# Designing a minibinder against a cyclic nucleotide-binding domain-containing protein

Target sequence: MSYRLLCSSLLIFGFSTYALATETNNTIESQFKAALLCKVDPIDGRDAKVVKQLSEQNITVKNLEEDGLINLEYHFAKPLEIMNTTVSQIKYQGDSGSYFYAIAKGDIDTFAKSMAATPIPADLKEEMSWGDIGQYYQYTAPVTEENPFPSIILIGRDKNVKSDEFYFGCEEFDG

Starting binder, 78 residues: MTLKEAVEKLDFPQAVYVWMLISIESAFSPLEKQRAVSQFKKELKKPNPDIDKLVEILEKYQEASGSDSAYKFAVKLA

Co-folded model of the target and the binder:
Amino acid sequence: MSYRLLCSSLLIFGFSTYALATETNNTIESQFKAALLCKVDPIDGRDAKVVKQLSEQNITVKNLEEDGLINLEYHFAKPLEIMNTTVSQIKYQGDSGSYFYAIAKGDIDTFAKSMAATPIPADLKEEMSWGDIGQYYQYTAPVTEENPFPSIILIGRDKNVKSDEFYFGCEEFDG
Amino acid sequence: MTLKEAVEKLDFPQAVYVWMLISIESAFSPLEKQRAVSQFKKELKKPNPDIDKLVEILEKYQEASGSDSAYKFAVKLA
């Protein structure tokens, strides 16, 4: 879970202890941004203390749990700004290996380019039921013998989003 | 070729690639598809994944999806 934090440990030799402590006090906004990009675990909106902290920041948590699966919505009264998009809603769905993704307003191709995300190959799209889902992806972590499953940033849209909207977020937080 | 025959022929990296394809396909979709994707990963992570269980999970994924895409992915790689 904290593999990403180990990558930043090289800076500790550079007298960065206060910087790391300051980084752990990051705004709730920065935590959502990091989670959407597979850099940290999702913010757990099932935790009552977390819900209270989010409410104090005008972020409403809606728990839609079904059959013991995670199904949360985070509603932002003040939209987040992320890489040329605005985000008013984030979803956290599934169980272990779940999706944490935003409904973003912006241009999907511009966002995908800024991410250096890979378009889905045409031959794979033909095999898939693509009319409704994922158009770009990016691997975010090297696989290891202990965890052979990469973390994936997915960028896509379906017929349920507005013409100026798309989804993006992280698949696989926990192995 | 049956789904079971295809899954039996996959080595572990190929099975992980099937997981990747259904993960990409199921993104942003109903929870039943996402549940099956998660269960497939969990079974693959076991020391000795059960082929019959993997097949059952892919069949459930296809039922939730209304498509035979998981079958096509497995056959393409096998």

The target's site combines strands bearing Tyr99, Tyr101 and Leu154, a helix around Leu124, and loops containing Asp95 and Phe149. The binder meets it with helices 2, 3 and 5 and one loop. Every structure and binding effect here is computed, not measured. Substituted residues always belong to the binder, and the partners they touch to the target.

## Helices 2 and 3 and the loop between them

Ser38 hydrogen-bonds to target Asp95, while Phe40 has no steady partner. What follows from aspartate in place of Ser38 and tyrosine in place of Phe40? Predicted affinity decreases sharply, and no reliable binding arrangement emerges. Repulsion between the two aspartates is a plausible cause.

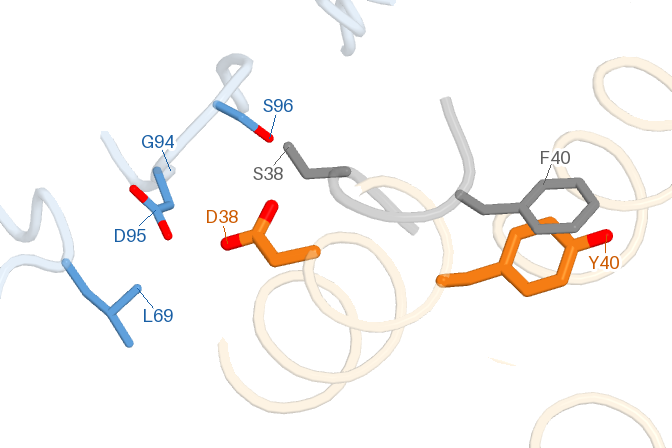
Aspartate at 38 and tyrosine at 40 with target Asp95 and Ser96; old side chains are gray, new ones orange and target residues blue. Here and below, any dashes link polar atoms that lie close in one sampled model; some don't hold up in repeat predictions, and the text doesn't count them.

What about aspartate in place of Glu25, which touches Met128 and the Ser129 backbone, and arginine in place of Gln34, which hydrogen-bonds to Gln93 and lies against Tyr99? The variant ranks lower. Asp25 adds hydrogen bonds and Arg34 pairs with Glu171, but losing the bond to Gln93 and those from binder Ser23 and Ser26 to Tyr99 may outweigh this.

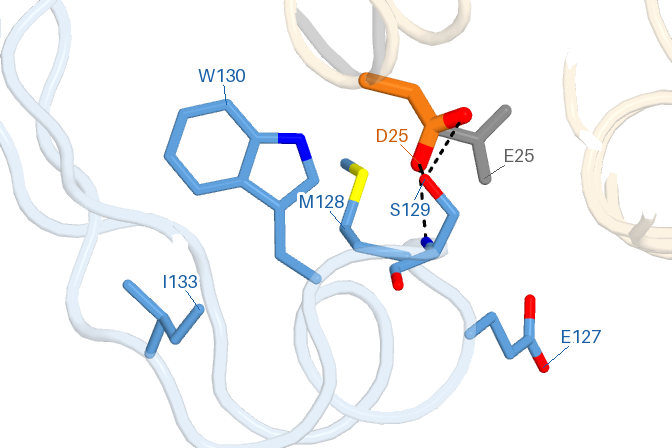
Aspartate at 25 with target Met128, Ser129 and Trp130.

The loop residue Phe28 nestles against Tyr101, Leu154, Gly156 and Tyr167; Ser67 grazes Ser129. How does tyrosine in place of Phe28 fare, with arginine in place of Ser67? It ranks far lower, with no dependable placement on the target. This largely nonpolar pocket may not accommodate a hydroxyl.

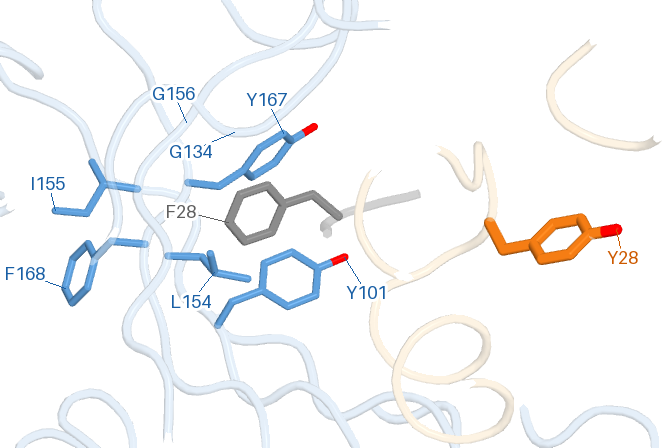
Tyrosine at 28, overlaid on the earlier complex, with target Tyr101, Leu154 and Tyr167.

Suppose aspartate in place of Glu25, beside Met128, now accompanies methionine in place of Gln34, the partner of Gln93? Predicted affinity decreases steeply and the binder's position becomes uncertain. Methionine cannot supply glutamine's hydrogen bond, which may explain why it does worse than arginine, able to find another polar partner.

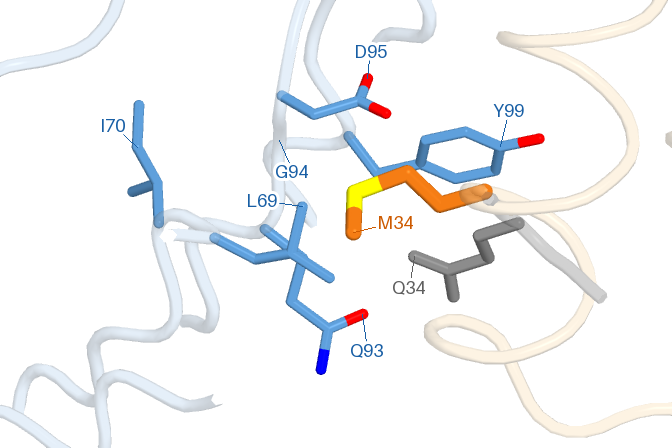
Methionine at 34 with target Gln93 and Tyr99.

Ala27 only brushes Tyr99 and Leu154. What happens with phenylalanine in place of Ala27 and lysine in place of Gln34, next to Gln93? Predicted affinity increases, making this the running best. Phe27 spreads across Tyr99, Tyr101, Leu154 and Gly169 through Glu171, while Lys34 preserves the Gln93 bond. Filling vacant space probably helps, though neither substitution is tested alone.

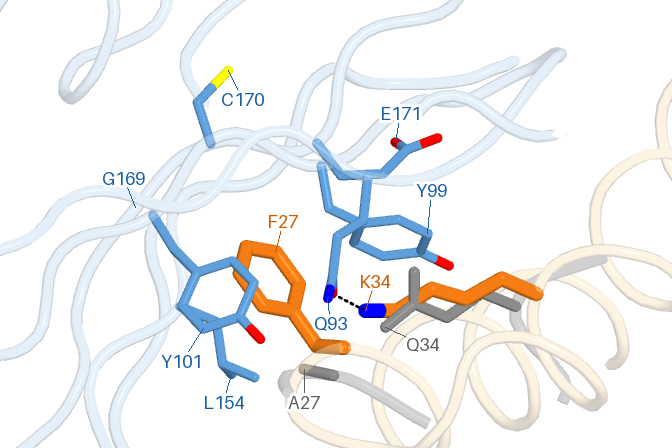
Phenylalanine at 27 and lysine at 34 with target Gln93, Tyr99, Tyr101 and Leu154.

Tyr17 touches Leu124 and hydrogen-bonds to Asp123; Ser23 hydrogen-bonds to Tyr99. Where do arginine in place of Tyr17 and valine in place of Ser23 lead? The variant ranks higher and becomes the running best. Arg17 forms a salt bridge with Asp123, and Val23 rests against Ile152 and Glu171. Complementary charge and added packing could both contribute.

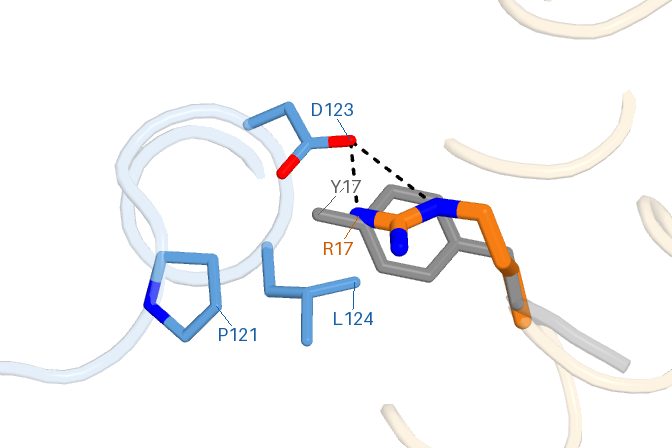
Arginine at 17 with target Asp123 and Leu124.

Phe28's pocket now includes Tyr136 and Phe168, while Lys72 skims Glu127. What is the effect of histidine in place of Phe28 and arginine in place of Lys72? Predicted affinity decreases greatly, without a trustworthy modelled complex. As with tyrosine, a more polar ring seems ill-suited here, although both variants carry a second substitution.

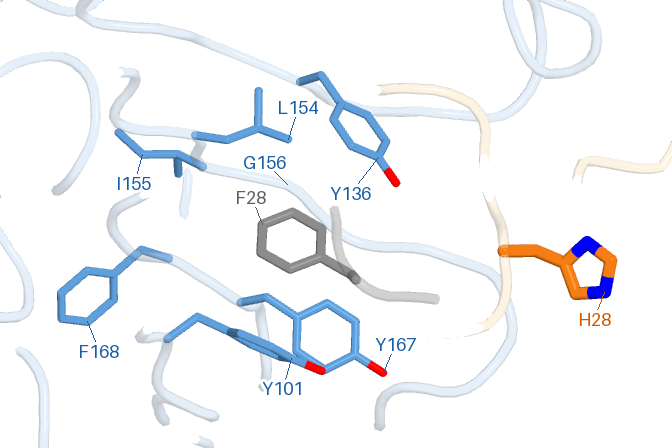
Histidine at 28, overlaid on the earlier complex, with target Tyr101, Tyr136 and Tyr167.

## Contacts around target Phe149 and Tyr99

Leu31 touches Leu69, Asn71 and Gln93, and Leu44 leans on Phe149. How do valine in place of Leu31 and asparagine in place of Leu44 compare? The variant ranks much lower. Val31 loses Asn71, and binder Trp19 and Val23 lose Ile152. Asn44 still reaches Phe149, but an amide is probably a poor substitute for leucine's hydrocarbon surface.

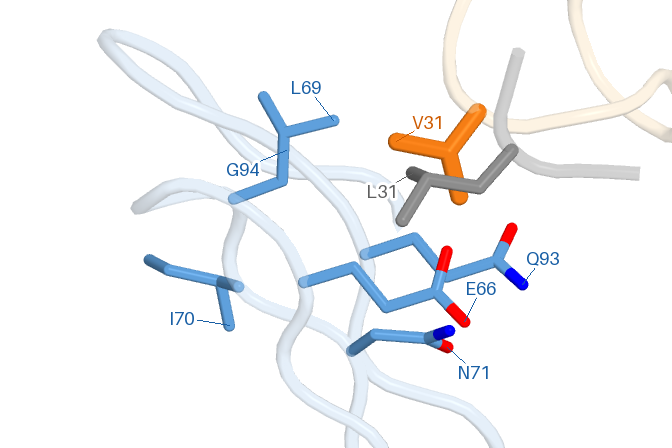
Valine at 31 with target Leu69, Asn71 and Gln93.

And phenylalanine in place of Leu44, against that same Phe149, with methionine in place of Ser26, which hardly reaches Tyr99? Predicted affinity decreases markedly. Phe44 keeps its partner, Met26 finds none, and binder Leu21 and Arg35 lose contacts with target Leu124 and Asp67. The added bulk may unsettle the fit.

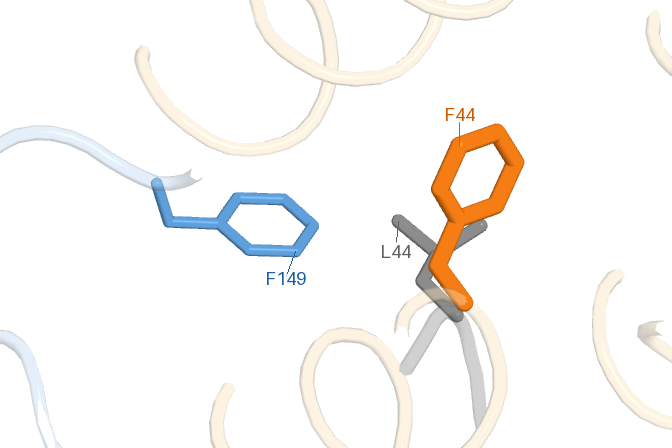
Phenylalanine at 44 with target Phe149.

Val37 lightly touches Tyr99; Lys42 pairs with Asp95 and hydrogen-bonds to Ser96. What comes of tryptophan in place of Val37 and arginine in place of Lys42? This variant ranks far below the running best. Trp37 merely grazes Tyr99 and Glu171, and Arg42 keeps only the Ser96 bond, so the lost salt bridge may matter.

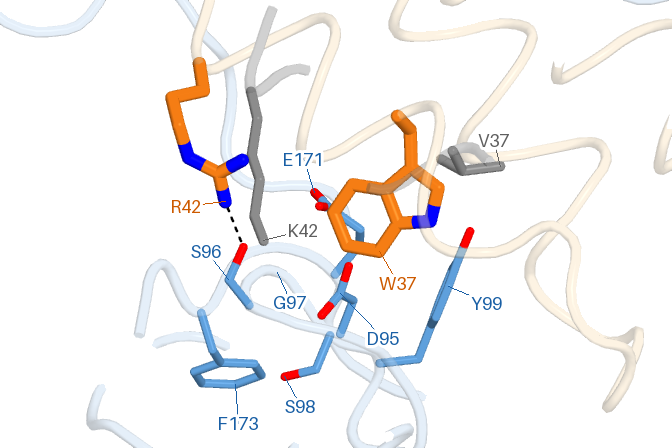
Tryptophan at 37 and arginine at 42 with target Asp95, Ser96, Tyr99 and Glu171.

Consider phenylalanine in place of Val16, which contacts Phe149, and glutamine in place of Ser26, at the edge of Tyr99: which way does the prediction move? The variant ranks lower. Phe16 adds Tyr139 and Gln26 hydrogen-bonds to Tyr99, yet binder Leu21, Val23 and Phe27 each lose a partner. The local gains may cost packing elsewhere.

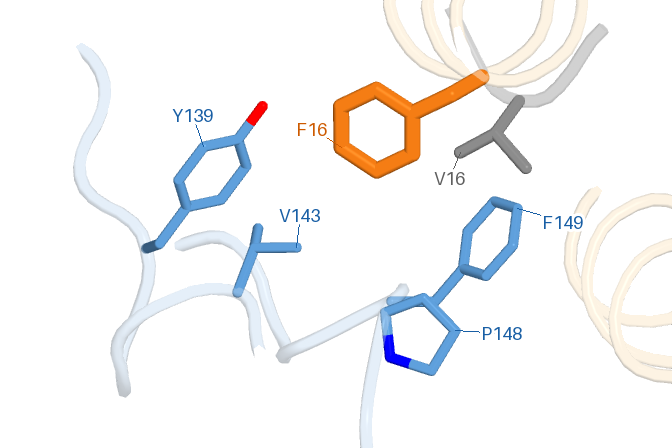
Phenylalanine at 16 with target Tyr139 and Phe149.

## The target's strands and neighboring helix

Leu21 sits against Leu124 and Met128, and Phe27 covers the patch around Tyr101. What results from phenylalanine in place of Leu21 and alanine in place of Phe27? Predicted affinity decreases sharply. The binder shifts, and neither position holds a steady contact. This fits an anchoring role for Phe27, though Phe21 could also be disruptive.

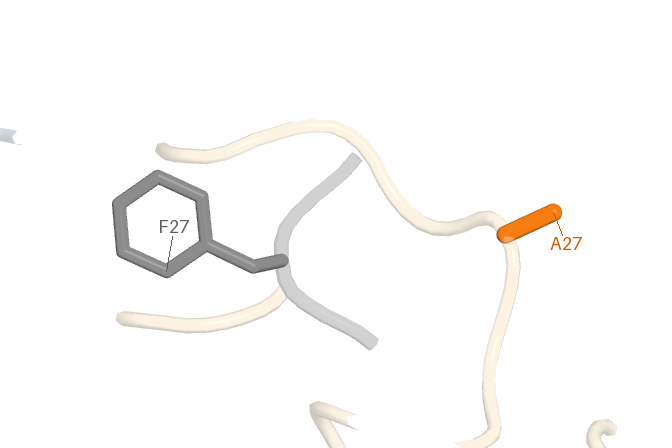
Alanine at 27, with the earlier binder superimposed on the variant and no target residues drawn.

Ile24 touches Ile120, Met128 and Leu154. How does phenylalanine in place of Ile24 perform alongside valine in place of Leu31, beside Leu69, Asn71 and Gln93? Predicted affinity increases, and both substitutions enter the running best. Phe24 adds Leu124, Tyr136, Gln138 and Ile152, plus a backbone hydrogen bond to Tyr136. Val31 retains all three partners, so fuller occupation of the pocket at 24 is the likelier explanation.

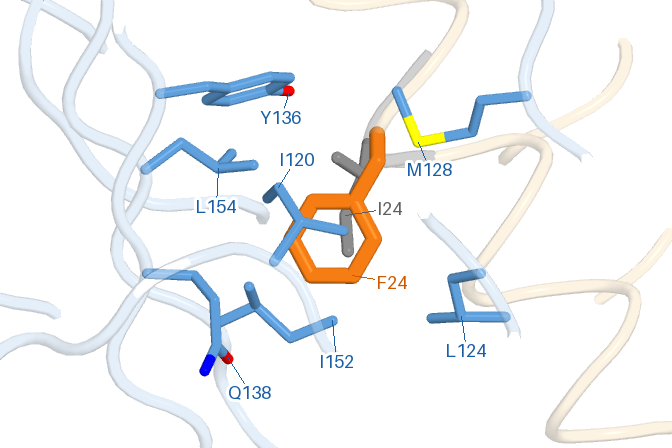
Phenylalanine at 24 with target Ile120, Leu124, Met128, Tyr136 and Leu154.

Ser26 and Val37 now both rest on Tyr99, with Val37 also touching Glu171. What about leucine in place of Ser26 and tyrosine in place of Val37? The variant ranks lower. Tyr37 adds Gly97, but Leu26 scarcely meets Tyr99 and binder Val31 loses Leu69. New hydrogen bonds appear elsewhere, so the contacts give no clear explanation.

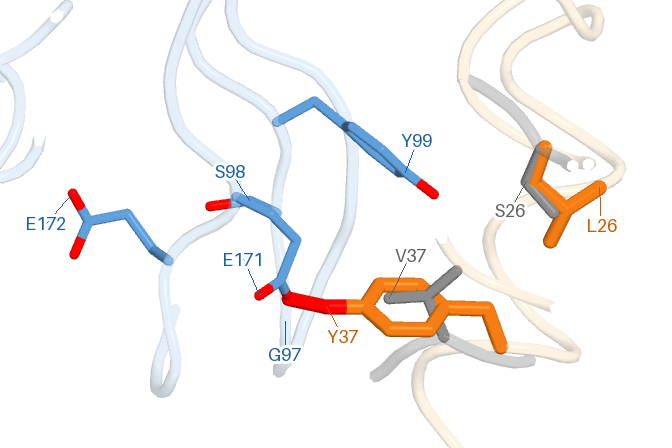
Leucine at 26 and tyrosine at 37 with target Gly97, Tyr99 and Glu171.

On helix 5, Lys72 skims Glu127 and Phe73 lies across Asp123, Leu124 and Glu127. What do histidine in place of Lys72 and lysine in place of Phe73 bring? Predicted affinity decreases substantially. His72 has no stable partner, and Lys73 touches only Glu127, without a salt bridge. Even this acidic helix appears to favor a broad ring at 73.

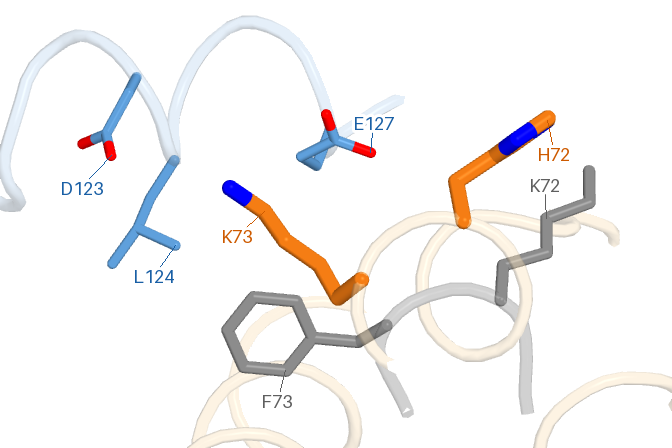
Histidine at 72 and lysine at 73 with target Asp123, Leu124 and Glu127.

## The interface as a whole

The best design carries Arg17, Val23, Phe24, Phe27, Val31 and Lys34. It ranks far higher than the start, with a confidently predicted interface.

Its sequence: MTLKEAVEKLDFPQAVRVWMLIVFESFFSPVEKKRAVSQFKKELKKPNPDIDKLVEILEKYQEASGSDSAYKFAVKLA

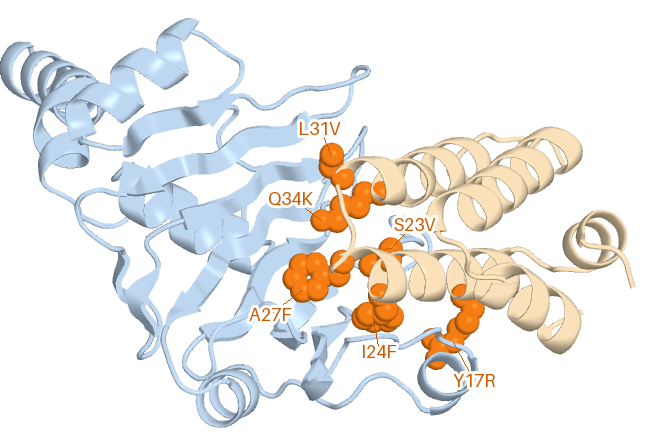
The final complex, with the target pale blue, the binder pale orange and substituted side chains as orange spheres.

The predictions favor a nonpolar core of binder phenylalanines at 24, 27 and 28, covering the target's strands around Tyr101, Tyr136, Leu154 and Tyr167. Binder Trp19, Val16 and Leu44 surround target Phe149, while binder Leu21 and Phe73 meet target Leu124. Around this core, they favor matched polar groups: binder Arg17 for target Asp123, Lys34 for Gln93, and a small, neutral Ser38 beside Asp95.

Because substitutions come in pairs, the cautions are tentative. The predictions disfavor polar rings at binder position 28, an acid at 38, lysine at 73, larger side chains at 16, 26 and 37, and either asparagine or phenylalanine at 44. Added bulk appears to pay where it fills a pocket while preserving the surrounding fit.